Engineer: The target is an HTH arsR-type domain-containing protein, possibly just one domain of it: MLTIAPRLDVMNRLGRAMADPTRSRILLSLLEAPGYPAQLAETLGLTRTNVSNHLACLRDCGIVVAEPEGRRTRYEIVDAHLTTALNTLLETTLAVDEDAVCLDPQCPVAGCCDVDEGR

The starting design is a 93-residue minibinder: NELLKRLEPLLLHIRIFIEVLPKVVAKIIKNKPELLNNFDAFQDYIYDEYEKSLKEQGIDSDEIMDEDMDIFIAIPRKMIRKAWKAVQKIRSQ

Modelled complex:
């Protein structure tokens, strides 16, 4: 039986993984098809080293798995059920309140937690 | 020697990253202080500047196998986090 603390930690890890805009772009690409670091870097306009940094984070969080293929490593979402769940989540309609103020100054989402210091 | 062939590119990349990191952090503090409020943007900028330095020196990061890069990336990740923490500590004084 899971306690509230372990389930909360799982929820927070998934949220943190998706909150990084660069890492989310990599995740979105992997939802469509498995990827390789150099291909992801080229497709998304990112550096090879930074893609490897974000893939390491996703793997450490348990979201992706890595399969060596000669000189390349193939990355993909760990489980098809996770892919389905994330795609379903992305179909959600969000009611955005552009006047809302977020207390998190490091929120990367435009309009969600933007803090206008010059207001 | 096979081990040397795999390790030499990684050691070169470490050397260059060690040279670049303090210069880029200084550049951020001086010219892009908004990056000091967002770790992800700070990190992304450092990797961009590092890639520029590699290109300037004629070094192709694609020479490194993905498996080797994946093992290796822990060093830049740790160094960037430590630089971030040091900057935040000094700013808070």
């Amino acid at each position: 039986m899971l306690t509230i603390a372990p389930r909360l930690d799982v929820m927070n890890r998934l949220g943190r993984a998706m909150a990084d805009p660069t890492r989310s772009r990599i995740l979105l690409s992997l939802l469509e098809a498995p990827g390789y670091p150099a291909q992801l870097a080229e497709t998304l306009g990112l550096t090879r080293t930074n893609v490897s940094n974000h893939l390491a984070c996703l793997r450490d969080c348990g979201i992706v798995v890595a399969e060596p293929e000669g000189r390349r490593t193939r990355y993909e979402i760990v489980d098809a059920h996770l892919t389905t769940a994330l795609n379903t989540l992305l179909e959600t309609t969000l009611a955005v309140d552009e006047d809302a103020v977020c207390l998190d100054p490091q929120c990367p989402v435009a309009g969600c937690c933007d803090v206008d210091e010059g207001r | 020697n096979e081990l040397l062939k795999r390790l030499e590119p990684l050691l070169l990349h470490i050397r260059i990253f060690i040279e670049v990191l303090p210069k880029v952090v200084a550049k951020i503090i001086k010219n892009k202080p908004e990056l000091l409020n967002n770790f992800d943007a700070f990190q992304d900028y450092i990797y961009d500047e590092y890639e520029k330095s590699l290109k300037e020196q004629g070094i192709d990061s694609d020479e490194i196998m993905d498996e080797d890069m994946d093992i290796f990336i822990a060093i830049p990740r740790k160094m960037i986090r430590k630089a971030w923490k040091a900057v935040q500590k000094i700013r808070s004084q």

Where do they meet?

Analyst: Binder helices 3 and 4 and their connecting loop cover the target's helical stretch from Arg48 to Asp60, reaching Asp20 and the loop and strands around Arg71. All structures and binding effects here are computed, not measured. Changes are always in the binder, and each candidate is compared with the template, the best design so far.

Engineer: What about Glu63 to Asp? This loop residue hydrogen-bonds to target Arg71 through its backbone.

Analyst: It is predicted to be harmless, and the template stays. Asp63 only grazes Arg71, but keeps the negative charge.

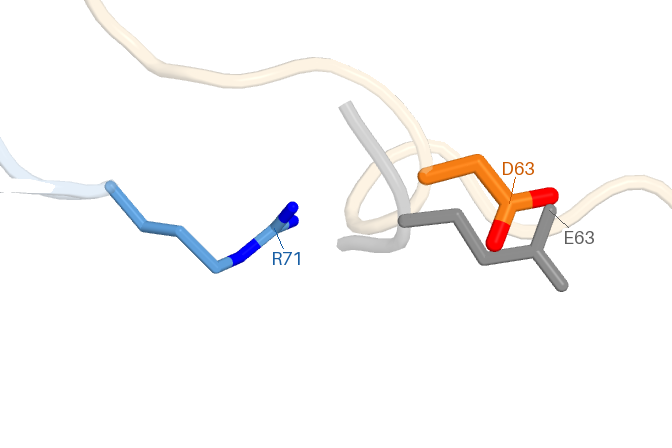
Glu63 to Asp beside target Arg71, with the old side chain gray, the new one orange and target residues blue. Throughout, dashed lines are the polar contacts of just the one model drawn; the text counts only contacts that most of the models share.

Engineer: And Asp48 to Glu, on helix 3, where the aspartate just brushes target Thr47?

Analyst: Computed binding holds about level. The longer acid makes the same marginal contact and isn't adopted.

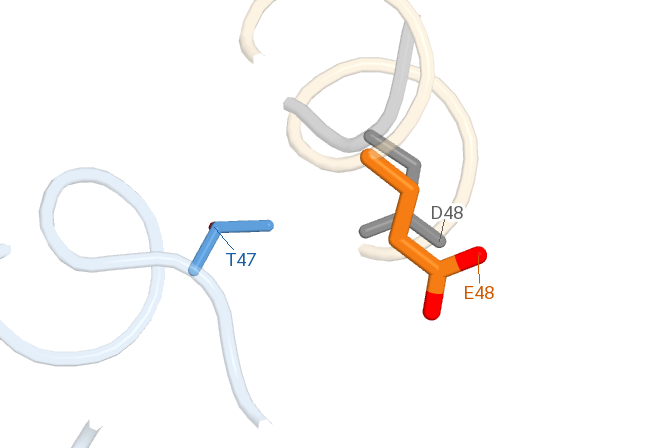
Asp48 to Glu near target Thr47.

Engineer: Take Tyr47 to Phe, Asp62 to Asn and Ile64 to Met. Tyr47 rests on target Thr49, Asn50 and Asn53. In the loop, Asp62 forms a salt bridge with target Arg48, and Ile64's backbone hydrogen-bonds to it.

Analyst: This candidate is more likely to bind, by the model, and becomes the template. Phe47 keeps the ring's contacts, Asn62 touches Arg48 without the salt bridge, and Met64 grazes Arg71. Binder Asp48 gains a hydrogen bond to Thr47. The tyrosine hydroxyl seems dispensable, but no single change can take the credit.

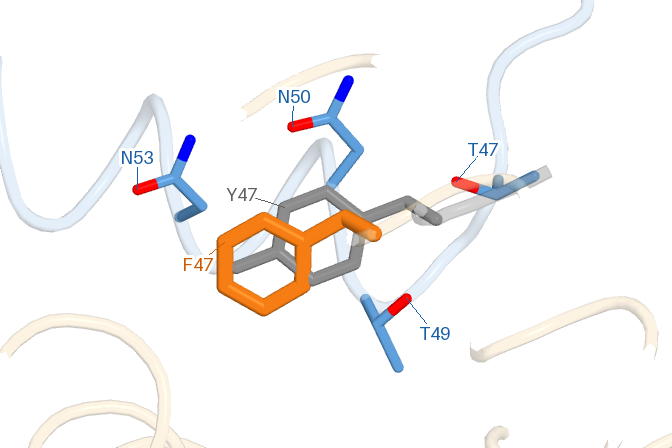
Tyr47 to Phe with target Thr47, Thr49, Asn50 and Asn53.

Engineer: Now Asp40 to Thr, Phe47 to Gln and Arg77 to Met. Asp40 sits by target Asp20 and pairs with Arg23, and Phe47 covers its patch. Arg77, on helix 4, contacts target Asn53 and Ala56 and pairs with Asp60.

Analyst: Computed binding goes down sharply. The pose shifts, and although Thr40 hydrogen-bonds to Asp20 and Gln47 to Asn50's backbone, Met77 retains only Asn53. The new bonds probably cannot replace the ring and the salt bridges.

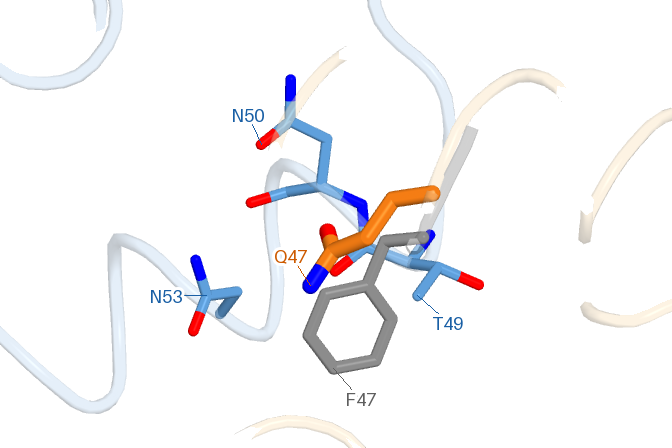
Phe47 to Gln against target Thr49, Asn50 and Asn53.

Engineer: What of Leu54 to Met, Met64 to Arg and Asp66 to Asn? Leu54 and Met64 skim target Thr49 and Arg71, respectively. Asp66, starting helix 4, pairs with target Arg48, hydrogen-bonds to the backbones of Arg71 and Thr73, and nestles against Pro37 and Arg72.

Analyst: The set is predicted to be very harmful. Met54 and Arg64 find no lasting partner, and Asn66 merely brushes Ala38 and Arg48. Losing Asp66's network is the likeliest cause.

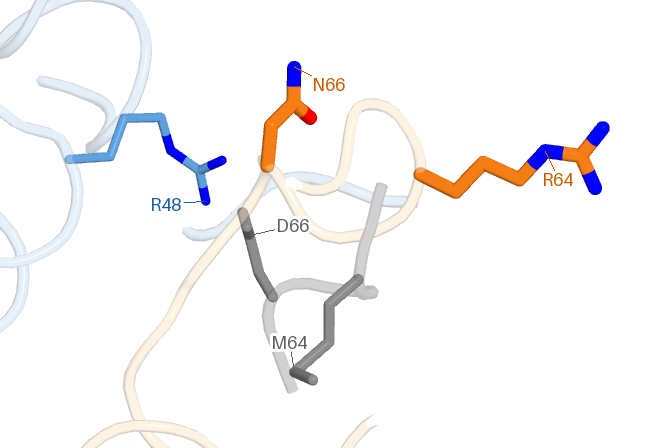
Asp66 to Asn and Met64 to Arg near target Arg48, with the old binder laid onto the new pose.

Engineer: And Asp66 to Asn alone, within that same network?

Analyst: By the model, it is far less likely to bind. Asn66 still touches target Pro37 and Arg72, but the salt bridge and backbone bonds disappear. Since the amide is nearly the same size, the pocket probably needs the carboxylate.

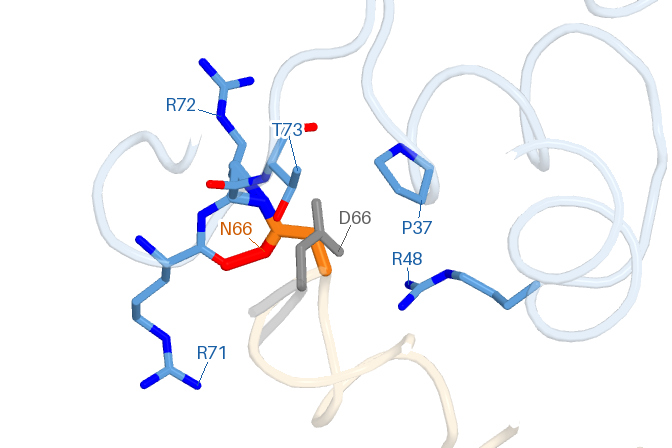
Asp66 to Asn among target Pro37, Arg48, Arg71, Arg72 and Thr73.

Engineer: How about Asp48 to Asn with Met64 to Leu? Asp48 hydrogen-bonds to target Thr47, and Met64 lightly touches Arg71.

Analyst: Computed binding hardly moves, so neither is kept. Asn48 bonds to both Thr47 and Asn50, while Leu64 stays peripheral. An amide can serve a neutral partner like threonine, so the charge appears optional here.

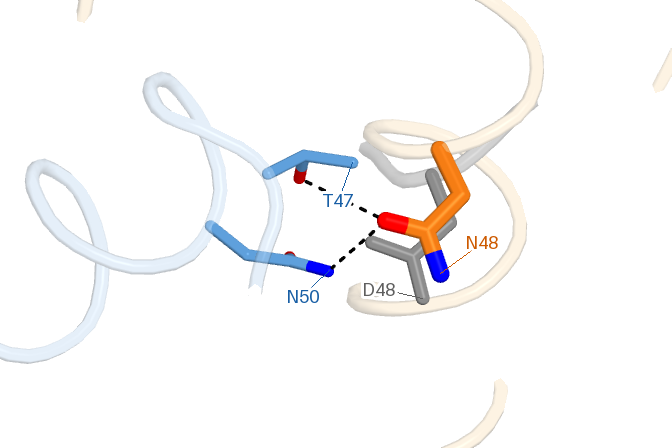
Asp48 to Asn with target Thr47 and Asn50.

Engineer: Consider Asn37 to Thr, Phe47 to Arg and Arg77 to Phe. Asn37 has no stable partner, Phe47 lies on the target's Thr49 patch, and Arg77 links to Asn53 and Asp60.

Analyst: There is a large drop in computed binding. Arg47 hydrogen-bonds to Asn53 but leaves Thr49, and neither Thr37 nor Phe77 holds on to the target. The ring and the positive charge seem to suit their previous places, though their effects aren't separated.

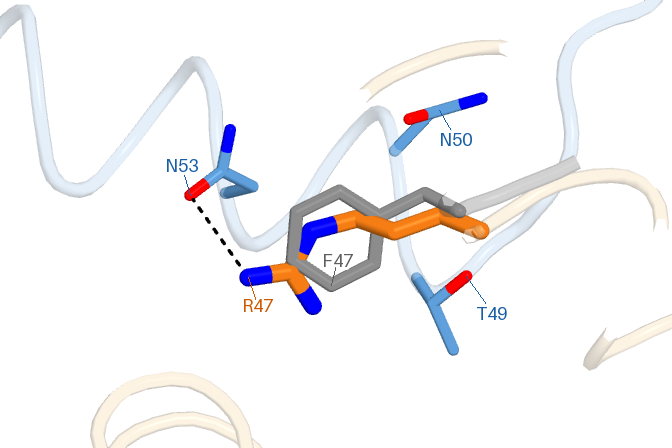
Phe47 to Arg beside target Thr49, Asn50 and Asn53.

Engineer: What happens with Leu54 to Val and Glu67 to Tyr? Leu54 grazes target Thr49, and Glu67 leans on Pro68.

Analyst: They are predicted to be strongly harmful. Val54 loses contact, Tyr67 moves to Gly70, Arg71 and Thr73, and the pose shifts. The bulky ring may displace the binder, or the smaller valine may support helix 3 poorly.

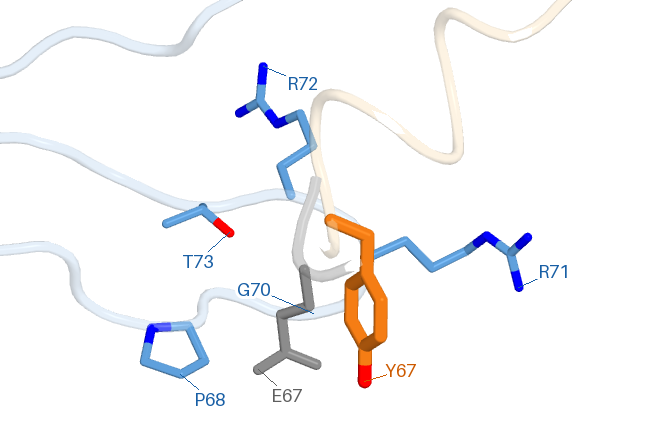
Glu67 to Tyr near target Pro68, Gly70, Arg71, Arg72 and Thr73.

Engineer: Next come Gln43 to Val, Met65 to Lys and Asp66 to Gly. Gln43 hydrogen-bonds to target Asn53, Met65 lies against Arg71, and Asp66 pairs with Arg48.

Analyst: Computed binding goes down steeply. Val43 makes only faint contact, Lys65 puts a positive charge beside Arg71, and Gly66 keeps just the backbone bond to Arg71. Removing the carboxylate could explain this, with repulsion perhaps adding to it.

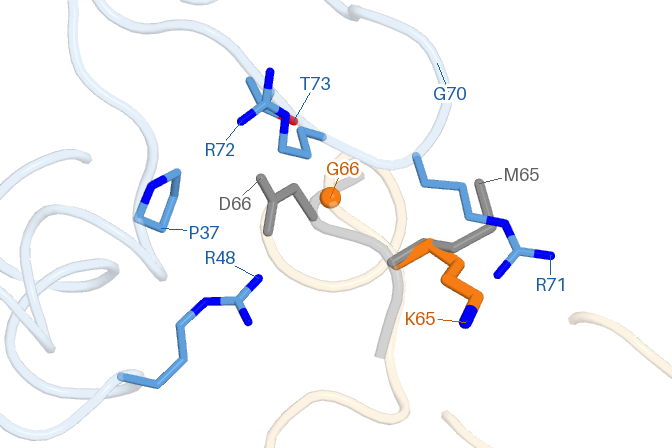
Asp66 to Gly and Met65 to Lys around target Pro37, Arg48 and Gly70 through Thr73.

Engineer: And Asn62 to Val, where the asparagine rests against target Arg48?

Analyst: That one is less likely to bind, by the model. Val62 has no lasting target contact. A branched, nonpolar side chain probably fits poorly in this loop beside an arginine.

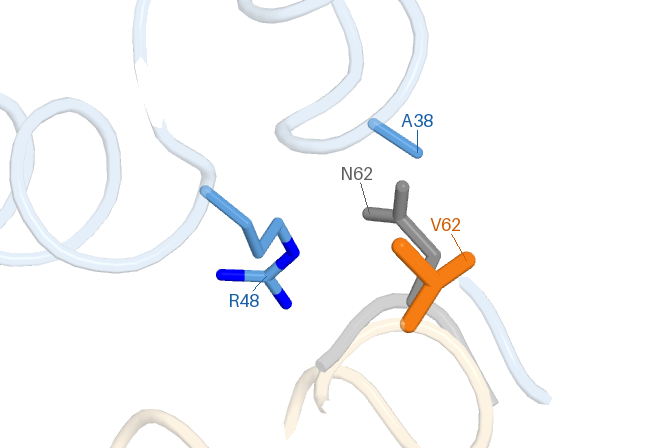
Asn62 to Val near target Ala38 and Arg48.

Engineer: What about Met65 to Pro, at the loop's contact with target Arg71?

Analyst: It is predicted to be harmless, without replacing the template. Pro65 still meets Arg71, suggesting that this contact doesn't need a long side chain.

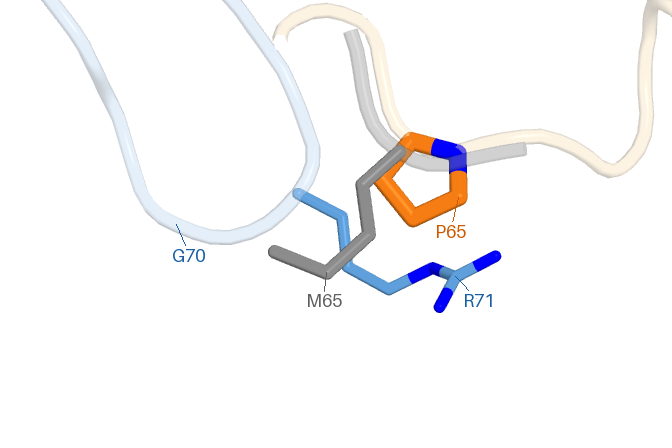
Met65 to Pro beside target Gly70 and Arg71.

Engineer: Take Asn37 to Gln and Met69 to Asp. Asn37 is unengaged, while Met69, on helix 4, lies against target Arg48.

Analyst: Computed binding goes down. Gln37 grazes target Gln106, and Asp69 gains a salt bridge with Arg48 and hydrogen bonds to Ser52 and Tyr75. However, binder Glu63 and Met65 lose Arg71. Burying another acid may cost more than its bonds return.

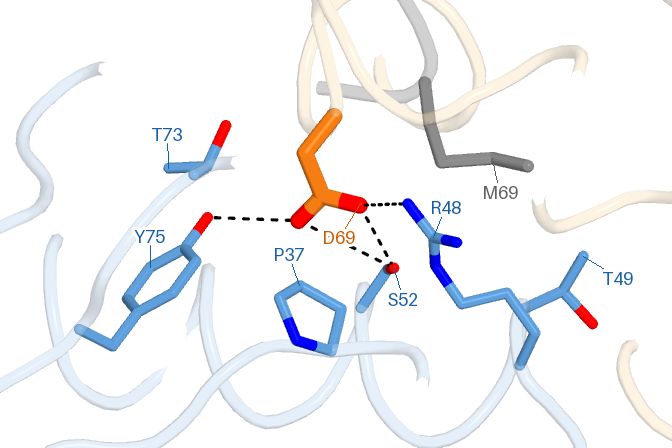
Met69 to Asp among target Pro37, Arg48, Ser52 and Tyr75.

Engineer: And Glu63 to Leu with Asp66 to Ser? Both bond to target Arg71 through the backbone, and Asp66 also holds Arg48 and Thr73.

Analyst: The pair is much less likely to bind, by the model. Leu63 disengages. Ser66 touches Arg72 and bonds to Thr73, but loses Arg48, again pointing to the missing charge.

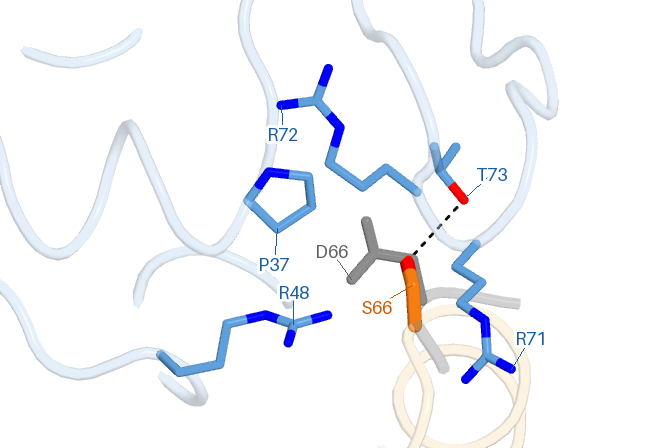
Asp66 to Ser with target Pro37, Arg48, Arg71, Arg72 and Thr73.

Engineer: How do Gln43 to Ser and Asp44 to Ser fare? On helix 3, Gln43 hydrogen-bonds to target Asn53. Asp44 bonds to Asn50 and His54, close to Asp20.

Analyst: They are predicted to be helpful, and both enter the template. Ser43 only brushes Asn53, while Ser44 keeps the bonds to Asn50 and His54 without a negative charge near Asp20. Relief of that repulsion is plausible, though the changes aren't isolated.

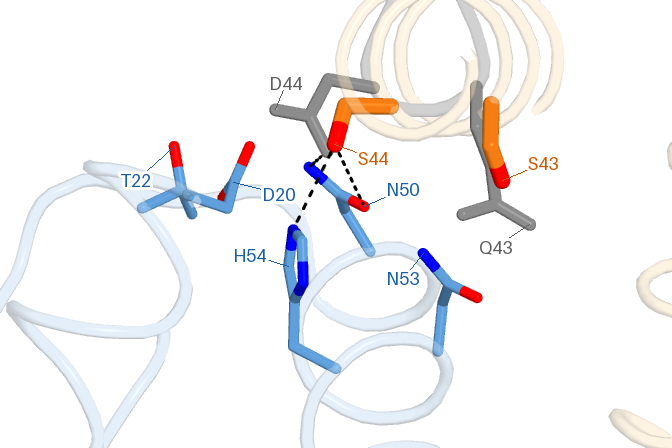
Asp44 to Ser and Gln43 to Ser with target Asp20, Thr22, Asn50, Asn53 and His54.

Engineer: Now Ser43 to Thr, Met69 to Asp and Asp70 to Leu. Ser43 skims target Asn53, Met69 touches Arg48, and Asp70 pairs with Arg59 and hydrogen-bonds to Tyr75.

Analyst: The model rates this candidate less likely to bind. The pose shifts, with Thr43 still marginal, Asp69 bonding to Ser52 and Tyr75, and Leu70 lying against Ala56 and Arg59. The lost salt bridge and the acid at 69 are both suspects.

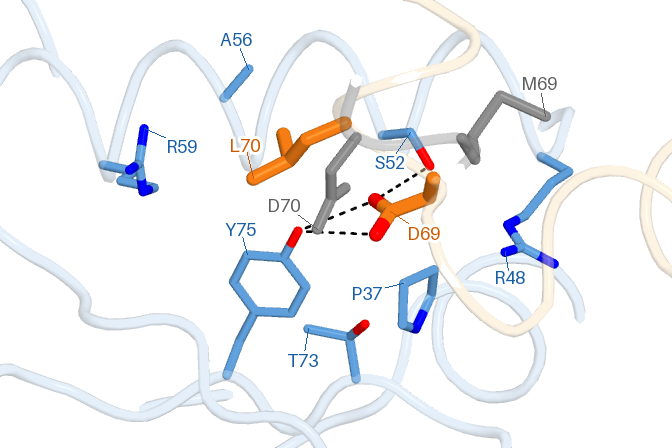
Met69 to Asp and Asp70 to Leu near target Arg48, Ser52, Ala56, Arg59 and Tyr75.

Engineer: What about Pro76 to Ala? The proline sits within helix 4 and has no regular target contact.

Analyst: Computed binding goes up, making this the template. Ala76 doesn't engage the target either, though binder Ile73 gains contact with Thr49. Alanine restores a backbone hydrogen-bond donor, so it may steady the helix carrying Asp66, Asp70 and Arg77.

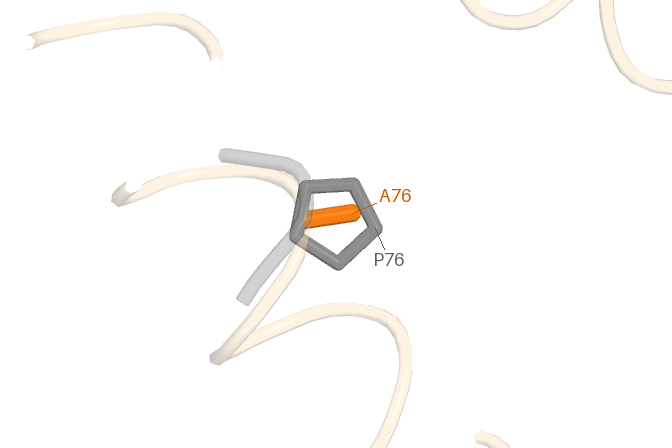
Pro76 to Ala, with no target residue close enough to draw.

Engineer: Consider Ser44 to Asp, Asn62 to Asp and Met65 to Leu. Ser44 bonds to target Asn50 and His54, Asn62 bonds to Arg48, and Met65 touches Arg71.

Analyst: Together they are predicted to be very harmful. Asp62 regains its salt bridge and Leu65 keeps Arg71, but Asp44 again sits near Asp20, and binder Phe47 loses Asn50. Renewed repulsion fits, although it may not be the only cause.

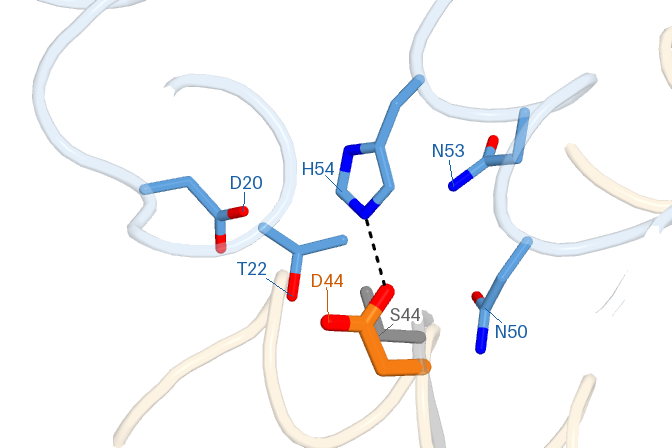
Ser44 to Asp among target Asp20, Thr22, Asn50, Asn53 and His54.

Engineer: And Phe39 to Leu with Phe47 to Asn? Phe39 makes no consistent target contact, while Phe47 spans target Thr49, Asn50 and Asn53.

Analyst: Computed binding goes down, so the template stands. Leu39 remains unengaged, and Asn47 no longer reaches Asn53. The smaller side chain probably covers too little, though Leu39 might also disturb the binder's fold.

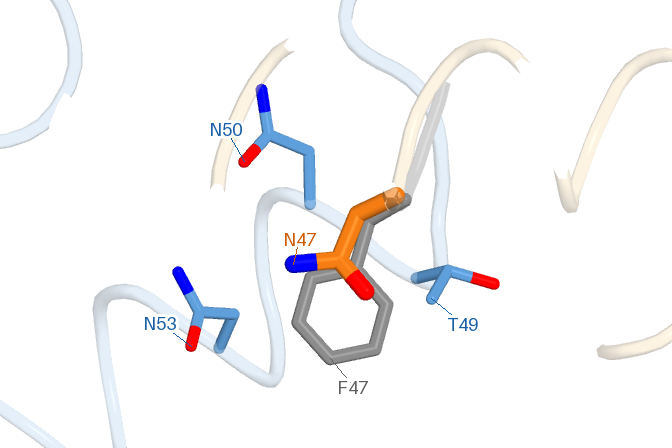
Phe47 to Asn against target Thr49, Asn50 and Asn53.

Engineer: Which design is best overall?

Analyst: The one carrying Ser43, Ser44, Phe47, Asn62, Met64 and Ala76. It has a confidently modelled interface and is predicted to be far more likely to bind than the start: NELLKRLEPLLLHIRIFIEVLPKVVAKIIKNKPELLNNFDAFSSYIFDEYEKSLKEQGIDSNEMMDEDMDIFIAIARKMIRKAWKAVQKIRSQ

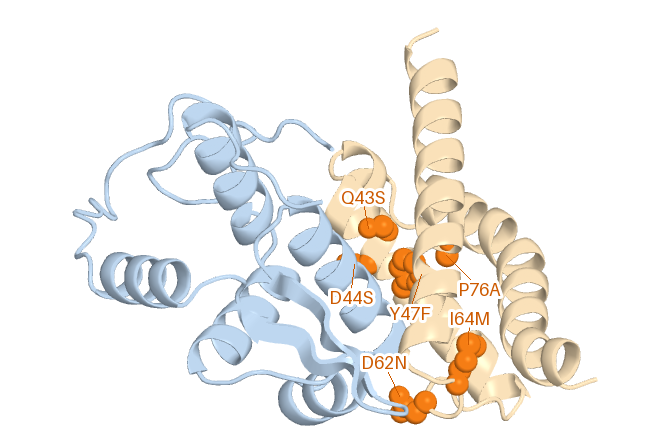
The final complex, with the target pale blue, the binder pale orange and side chains that differ from the start as orange spheres.

Engineer: So what does this target want from a binder?

Analyst: The predictions most clearly favor aspartate at binder position 66, pairing with target Arg48 and bonding to the backbone around Arg71 and Thr73. They also favor Asn62 beside Arg48 and a helix-friendly alanine at 76.

From grouped changes, the evidence points to an aromatic ring at 47 over the target's Thr49 patch, a small neutral hydrogen-bonding residue at 44, methionine at 69, and Asp70 and Arg77 opposite target Arg59 and Asp60. Binder positions 48 and 63 to 65 tolerate some variation.

The predictions argue against neutralizing 66, placing valine at 62 or an acid at 44 or 69, and trading the ring at 47 for a polar side chain, even when that adds hydrogen bonds.